Shaping an antibody against a small ferredoxin subunit

The surface covered here, on the delta subunit of a bacterial 2-oxoglutarate ferredoxin oxidoreductase, consists of helical stretches, a short strand and neighbouring loops. The binder is an antibody Fv.

Target sequence: MSAKRFNVIIDQERCKGCGLCLRFCPASILKIDTEKLNKKGYHPSSVIKMERCLGCGNCSVVCPDAAITIQLLEGKEGGGYE

Starting antibody: VH: EVKLHQSGAELVNPGASVKISCKAPGYTFEYQYTEWVKQRPGHGLEWIGEILPSNGRINYNEKFKDKATFTADTSSNTAYMQLSSLTSDDSAVYYCAKISIIYWGQGTTVTVSS VL: DIELTQSPSSMYASLGERVTITCKASQDVRKFVNWFQQKPGKSPKTLIYHTNRLQDGVPSRFSGSGSGQDYSLIISSLEFEDMGIYYCLQLSILSVTFGGGTKLELK

Here is the predicted structure of the unmutated complex.
Amino acid sequence: MSAKRFNVIIDQERCKGCGLCLRFCPASILKIDTEKLNKKGYHPSSVIKMERCLGCGNCSVVCPDAAITIQLLEGKEGGGYE
Amino acid sequence: EVKLHQSGAELVNPGASVKISCKAPGYTFEYQYTEWVKQRPGHGLEWIGEILPSNGRINYNEKFKDKATFTADTSSNTAYMQLSSLTSDDSAVYYCAKISIIYWGQGTTVTVSS
Amino acid sequence: DIELTQSPSSMYASLGERVTITCKASQDVRKFVNWFQQKPGKSPKTLIYHTNRLQDGVPSRFSGSGSGQDYSLIISSLEFEDMGIYYCLQLSILSVTFGGGTKLELK
């Protein structure tokens, strides 16, 4: 495998739908999901093109609700160097 | 490929208002901030502010909060910026941009007659 | 406000030369830096986003690097169509600012 893959995990119950993660995503893989409503009454952020995630971490850093985690799915041989 | 199409050039009198449009592809419009930028010769580029069409969230550069007003129409995939109380300092090229300011519109020239 | 200082403000270079343009931010901008080119009378054209990501359709002779406060745009081998003005910009929370530009002219 030549390309790293990433999983963007959004705690949709924490998300208040502010859209900052969308602003800072250069791959444009996030949306405010108007078809979902969390228990607090917000439309949360959802991932629409997971395979395009660059692993930059921008969305996690800027999220005021601490709702987003970036997970590396495919490690390199030998593990943990990054 | 995101193509942004802005409304045409405007020649306006001092004190008037002008409304500039920016149409984006539907798949990029609702969930991406529309950014607005001013460019004047000798003054470089200045960020005016942004709107997120999906929920109407607006952030202004403080310099422009009394000059610019943003709206968005998701049914037409079009964002608008209105500039009010025009003076010669408002003569500039205005751009819209989207997706972390990666994609730029073609620009709208506003000329305020003296 | 986060200030961006571009260097040089203008330069002359020959075809085939390696060109480096720098952008220094007044504080850490966490790699949220884009580079774009603008030709006279034309709209901006993004070359590089997020420090080092090449925009689709941009020749591979363009590259970017940097972190923290210090960022660079590199043209590995200058071509005639590369003449124009180059700008950096940064995106931070609630702020976007632009460098002053670098005019690139053929020697």
């Amino acid at each position: 495998m030549s390309a790293k893959r990433f999983n963007v995990i959004i705690d949709q119950e924490r998300c208040k739908g502010c859209g900052l993660c969308l602003r800072f995503c250069p791959a444009s893989i996030l949306k405010i999901d108007t078809e979902k409503l969390n228990k607090k009454g917000y439309h949360p952020s959802s991932v629409i093109k997971m395979e395009r995630c660059l692993g930059c971490g921008n969305c996690s850093v800027v999220c005021p609700d601490a709702a987003i985690t970036i997970q590396l799915l495919e490690g390199k041989e030998g593990g943990g160097y990054e | 490929e995101v193509k942004l199409h802005q409304s045409g050039a405007e020649l306006v009198n001092p004190g008037a208002s002008v409304k500039i449009s920016c149409k984006a592809p539907g798949y990029t419009f609702e969930y991406q901030y529309t950014e607005w930028v001013k460019q004047r010769p000798g003054h470089g580029l200045e960020w005016i502010g942004e709107i997120l069409p999906s929920n109407g969230r607006i952030n202004y550069n403080e310099k422009f909060k009394d000059k610019a007003t943003f709206t968005a129409d998701t049914s037409s995939n079009t964002a608008y910026m209105q500039l009010s109380s025009l003076t010669s300092d408002d003569s500039a090229v205005y751009y819209c941009a989207k997706i972390s300011i990666i994609y730029w519109g073609q620009g709208t020239t506003v000329t305020v007659s003296s | 406000d986060i200030e961006l200082t571009q260097s040089p403000s203008s330069m002359y270079a020959s075809l085939g030369e390696r060109v480096t343009i720098t952008c220094k931010a007044s504080q850490d901008v966490r790699k949220f830096v884009n580079w774009f080119q603008q030709k006279p009378g034309k709209s901006p054209k993004t070359l590089i986003y997020h420090t080092n990501r090449l925009q689709d359709g941009v020749p591979s002779r363009f590259s970017g690097s940097g972190s923290g406060q210090d960022y660079s745009l590199i043209i590995s081998s200058l071509e005639f169509e590369d003449m124009g003005i180059y700008y950096c910009l940064q995106l931070s929370i609630l702020s976007v600012t632009f460098g002053g530009g670098t005019k690139l002219e053929l020697k």

All structures and outcomes here are computed by prediction, and none is measured. The prefixes H: and L: mark the antibody's heavy and light chains, each numbered sequentially, and unprefixed residues belong to the target. Each mutant is made from, and compared with, the best design so far, called the template. The starting template has no reliable pose on the target.

Is the mutant with H:Glu50 to Arg and H:Ile102 to Val a weaker or stronger partner? Weaker, the prediction suggests. A charge reverses in CDR-H2 and a CDR-H3 side chain shortens, but neither design docks convincingly, so no contact explains the decline.

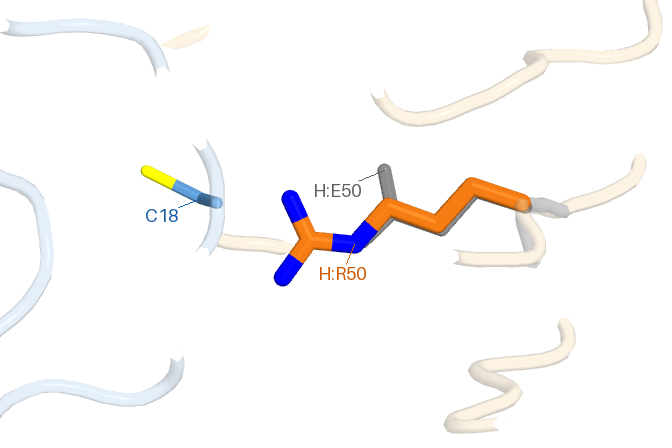
H:Glu50 to Arg near target Cys18, with the template laid onto the mutant's pose; old side chains are gray, new ones orange and target residues blue. Here and below, any dashes link polar atoms that lie close in one sampled model; some don't hold up in repeat predictions, and the text doesn't count them.

How does predicted affinity change with H:Tyr31 to Gln and H:Ile99 to Gly? It holds about steady. CDR-H1 trades an aromatic ring for a neutral amide, and CDR-H3 loses a hydrophobic side chain. The pose remains uncertain, and the template stays.

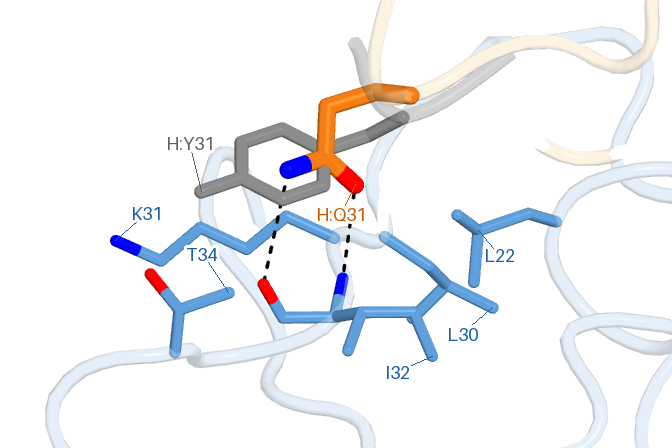
H:Tyr31 to Gln, with target Leu22, Lys31 and Ile32.

Does H:Ser100 to Asn leave the target bound more firmly than the template does? No, less firmly in the model. This CDR-H3 position stays polar but grows larger, with no dependable contacts to show why that hurts.

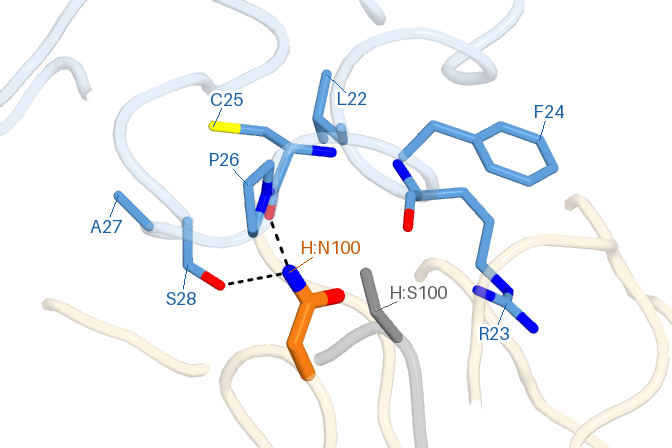
H:Ser100 to Asn, with target Leu22 through Ser28.

Would H:Glu30 to Lys with H:Tyr33 to Ala be a gain or a loss for binding? A predicted loss. CDR-H1 undergoes a charge reversal and gives up a ring. Either could matter, and neither design has a settled pose.

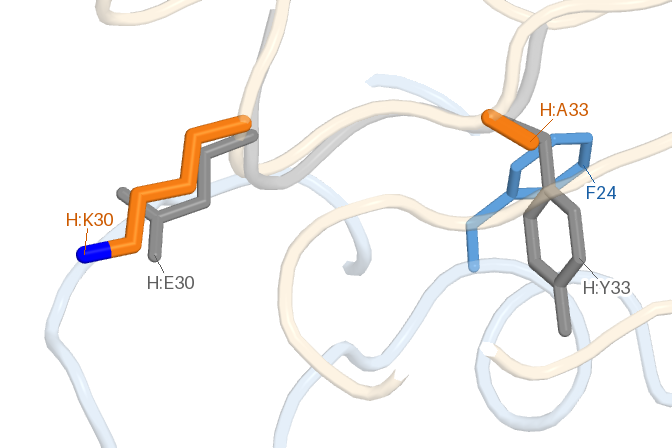
H:Tyr33 to Ala and H:Glu30 to Lys, with target Phe24 and the template laid onto the mutant's pose.

Does combining H:Ser100 to Asn with L:Ser95 to Pro make a weaker or stronger partner? Weaker, by prediction. Proline restricts the CDR-L3 backbone, but no clear pose emerges. The asparagine is already unfavorable alone, so the proline cannot be singled out.

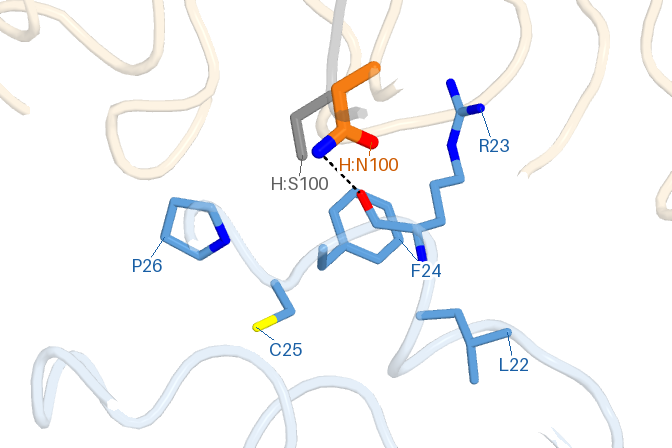
H:Ser100 to Asn, with target Leu22 through Pro26.

What happens to predicted affinity with H:Tyr31 to Lys and H:Ile99 to Met? It falls. These positions tolerate glutamine and glycine together, but fare worse with a positive charge and a long hydrophobic chain. Without a trustworthy pose, the cause stays open.

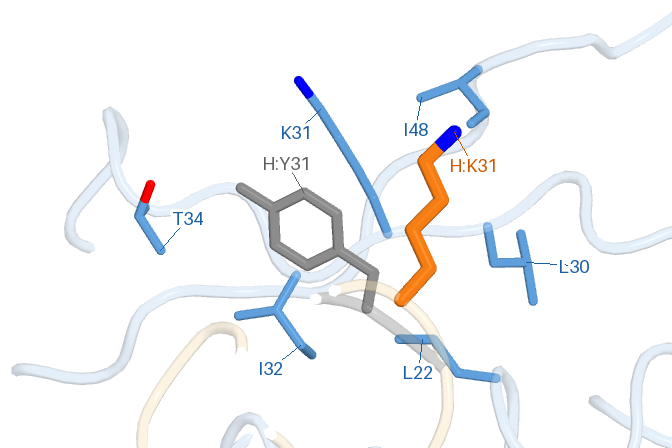
H:Tyr31 to Lys, with target Leu22, Lys31 and Ile32.

Is the target held more firmly after H:Glu30 to Gln and H:Ser100 to Gln? No, less firmly, as modelled. One mutation removes a charge, while the other again puts an amide in place of the small serine. Placement on the target remains too uncertain to explain the result.

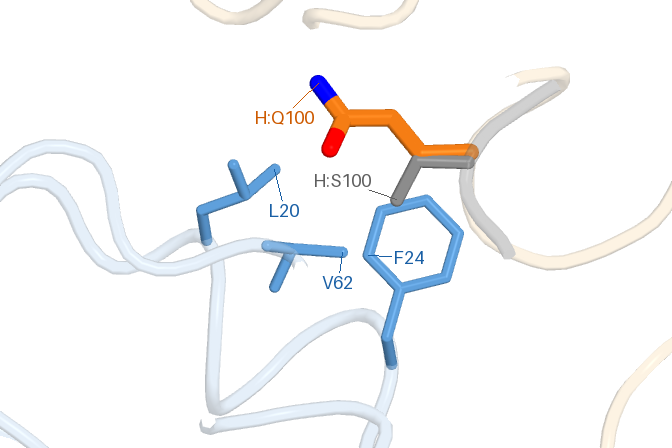
H:Ser100 to Gln, with target Leu20, Phe24 and Val62 and the template laid onto the mutant's pose.

Are H:Ile102 to Thr and L:Phe32 to Tyr together a gain or a loss? A computed loss. Both put a hydroxyl at a hydrophobic position, one in CDR-H3 and one in CDR-L1. Neither has reliable contacts, and the starting antibody remains the template.

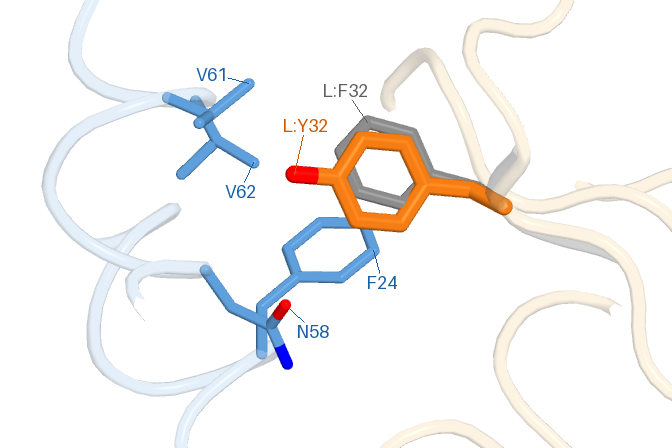
L:Phe32 to Tyr, with target Phe24, Asn58, Val61 and Val62 and the template laid onto the mutant's pose.

Do H:Tyr31 to Asp and L:Leu91 to Tyr give a weaker or stronger partner? Much stronger, the prediction says, and a well-defined pose appears where there was none. H:Asp31 rests against target Lys31 and hydrogen-bonds to the backbone of Ile32 in the strand. In CDR-L3, the backbone of L:Tyr91 hydrogen-bonds to target Arg23.

A short acidic side chain plausibly suits a site beside a lysine and an accessible backbone, consistent with glutamine and lysine bringing no gain in their own pairings. Still, the two mutations arrive together, so neither earns sole credit. Both enter the template.

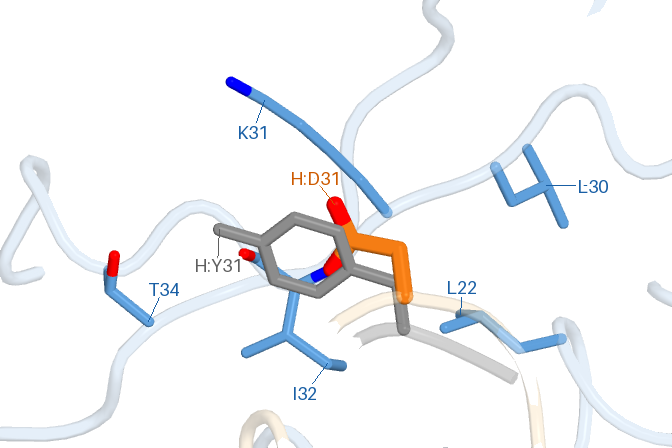
H:Tyr31 to Asp, with target Leu22, Lys31 and Ile32.

How does predicted affinity respond to H:Ile102 to Gly and L:Ser92 to Gly? It rises. H:102 makes no lasting target contact in either form, and L:92 only grazes target Phe24 before and after. A hydrogen bond from L:Arg30 to target Asn58 even disappears. The contacts do not account for the gain, though glycine may let one or both loops settle more comfortably. Both glycines are carried forward.

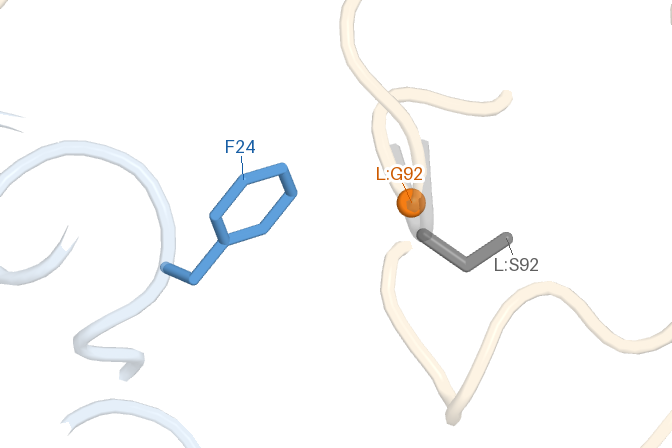
L:Ser92 to Gly, with target Phe24.

Does H:Leu52 to Arg secure the target more firmly? No, far less firmly in the prediction. The CDR-H2 leucine lies against target Leu22, a match of two hydrophobic side chains. With arginine, the antibody no longer finds a convincing pose. A long, charged side chain probably fits poorly against this nonpolar spot, and the leucine stays.

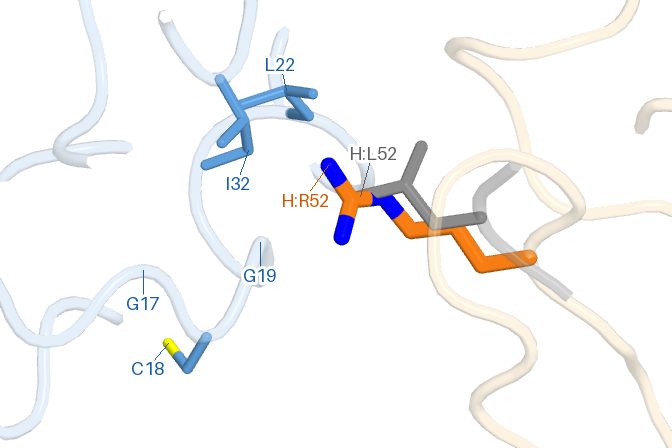
H:Leu52 to Arg, with target Gly17, Cys18, Gly19, Leu22 and Ile32.

Would H:Ser54 to Pro with H:Arg57 to Leu be a gain or a loss? A large predicted loss. Locally, little looks amiss in CDR-H2. The proline sits against target Ile32 as the serine does, and the leucine packs against Cys18, whereas the arginine only brushes Lys16, Gly17 and Cys18.

However, H:Asp31 loses its packing with target Leu22 and Lys31 and its hydrogen bond to Ile32. The altered loop may shift the heavy chain enough to pull CDR-H1 away, though either mutation could be responsible. Neither is kept.

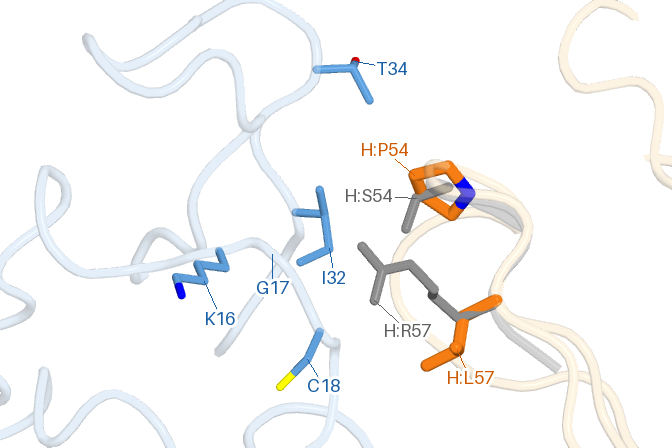
H:Arg57 to Leu and H:Ser54 to Pro, with target Lys16, Gly17, Cys18 and Ile32.

Is the L:Gly92 to Val mutant a weaker or stronger partner? Far weaker, according to the model. Valine skims target Arg23 as well as Phe24, but the larger changes lie elsewhere. L:Phe32 loses its packing with target Pro26, the hydrogen bond from H:Tyr33 moves from the backbone of Gly19 to that of Cys18, and L:His50 gains one to Asn58.

A branched side chain here seems to nudge the whole antibody out of position, which the smaller serine and glycine may avoid. The template keeps its glycine.

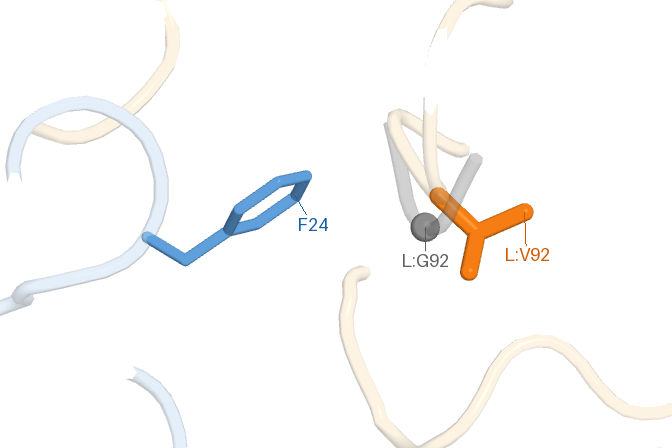
L:Gly92 to Val, with target Phe24 and the template laid onto the mutant's pose.

What does L:Tyr91 to Ser do to predicted affinity? It rises. The hydrogen bond to target Arg23 survives, since it comes from the antibody's backbone and needs no ring. Meanwhile, H:Arg57 gains a hydrogen bond to the backbone of target Cys18. Less bulk may allow the Fv to seat better. The result also shows that the template can do without this tyrosine, hinting that H:Asp31 matters in the earlier pair. The serine joins the template.

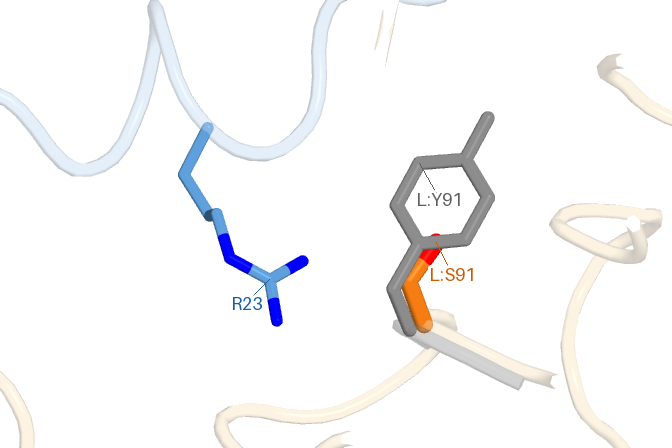
L:Tyr91 to Ser, with target Arg23.

Does H:Asn55 to His leave the target more firmly bound? No, much less firmly, by prediction. The CDR-H2 asparagine hydrogen-bonds to the backbone of both Gly17 and Cys18 in a target loop. Histidine packs against both but keeps only the bond to Gly17, and L:Phe32 loses its packing with target Asn58. The compact amide apparently matches this backbone in a way the larger ring cannot, so the asparagine stays.

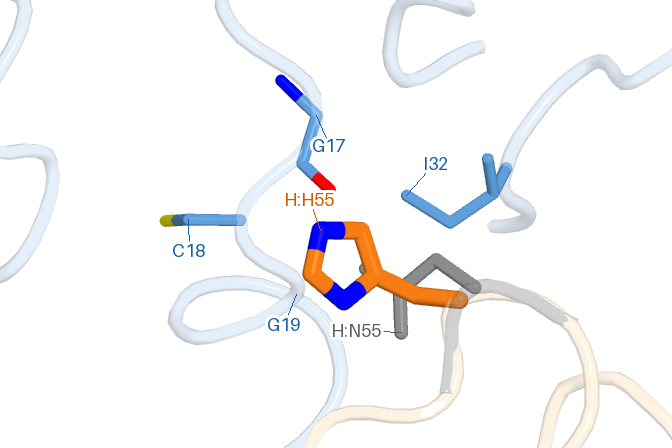
H:Asn55 to His, with target Gly17, Cys18, Gly19 and Ile32.

The best design overall carries H:Tyr31 to Asp, H:Ile102 to Gly, L:Leu91 to Ser and L:Ser92 to Gly. It has a confidently modelled interface and is predicted to bind far better than the starting antibody.

Final antibody: VH: EVKLHQSGAELVNPGASVKISCKAPGYTFEDQYTEWVKQRPGHGLEWIGEILPSNGRINYNEKFKDKATFTADTSSNTAYMQLSSLTSDDSAVYYCAKISIGYWGQGTTVTVSS VL: DIELTQSPSSMYASLGERVTITCKASQDVRKFVNWFQQKPGKSPKTLIYHTNRLQDGVPSRFSGSGSGQDYSLIISSLEFEDMGIYYCLQSGILSVTFGGGTKLELK

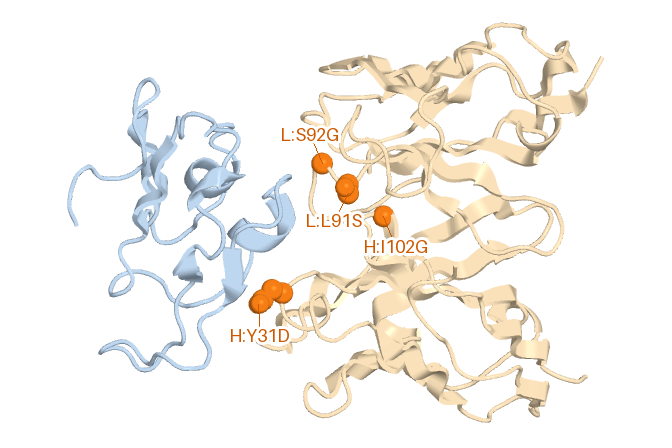
The whole final complex, with the target pale blue, the antibody pale orange and side chains that differ from the start as orange spheres.

For this target, the predictions favor a heavy chain that pairs hydrophobic packing with hydrogen bonds to backbone. Target Leu22 takes a nonpolar partner in H:Leu52, supported by H:Tyr33 and H:Asp31. The loop from Gly17 to Gly19 takes hydrogen bonds from H:Asn55, H:Arg57 and H:Tyr33. The strand at Lys31 and Ile32 appears to suit a short acid at H:31, with H:Ser54 alongside.

Target Arg23 is held by a salt bridge with H:Glu50 and by the backbones of L:Ser91 and L:Ile93, and small side chains are favored at L:91 and L:92. Around it, L:Leu94 covers Leu20 and Phe24, while L:Phe32 meets Phe24, Pro26 and Asn58. L:His50 packs against Pro26, and L:Arg53 hydrogen-bonds to its backbone. These surrounding contacts come from the final model and are not tested individually.

The predictions argue against arginine at H:52, histidine at H:55, valine at L:92, and proline at H:54 combined with leucine at H:57. They favor keeping the existing network intact, since extra local contact can cost packing and hydrogen bonds elsewhere on the interface.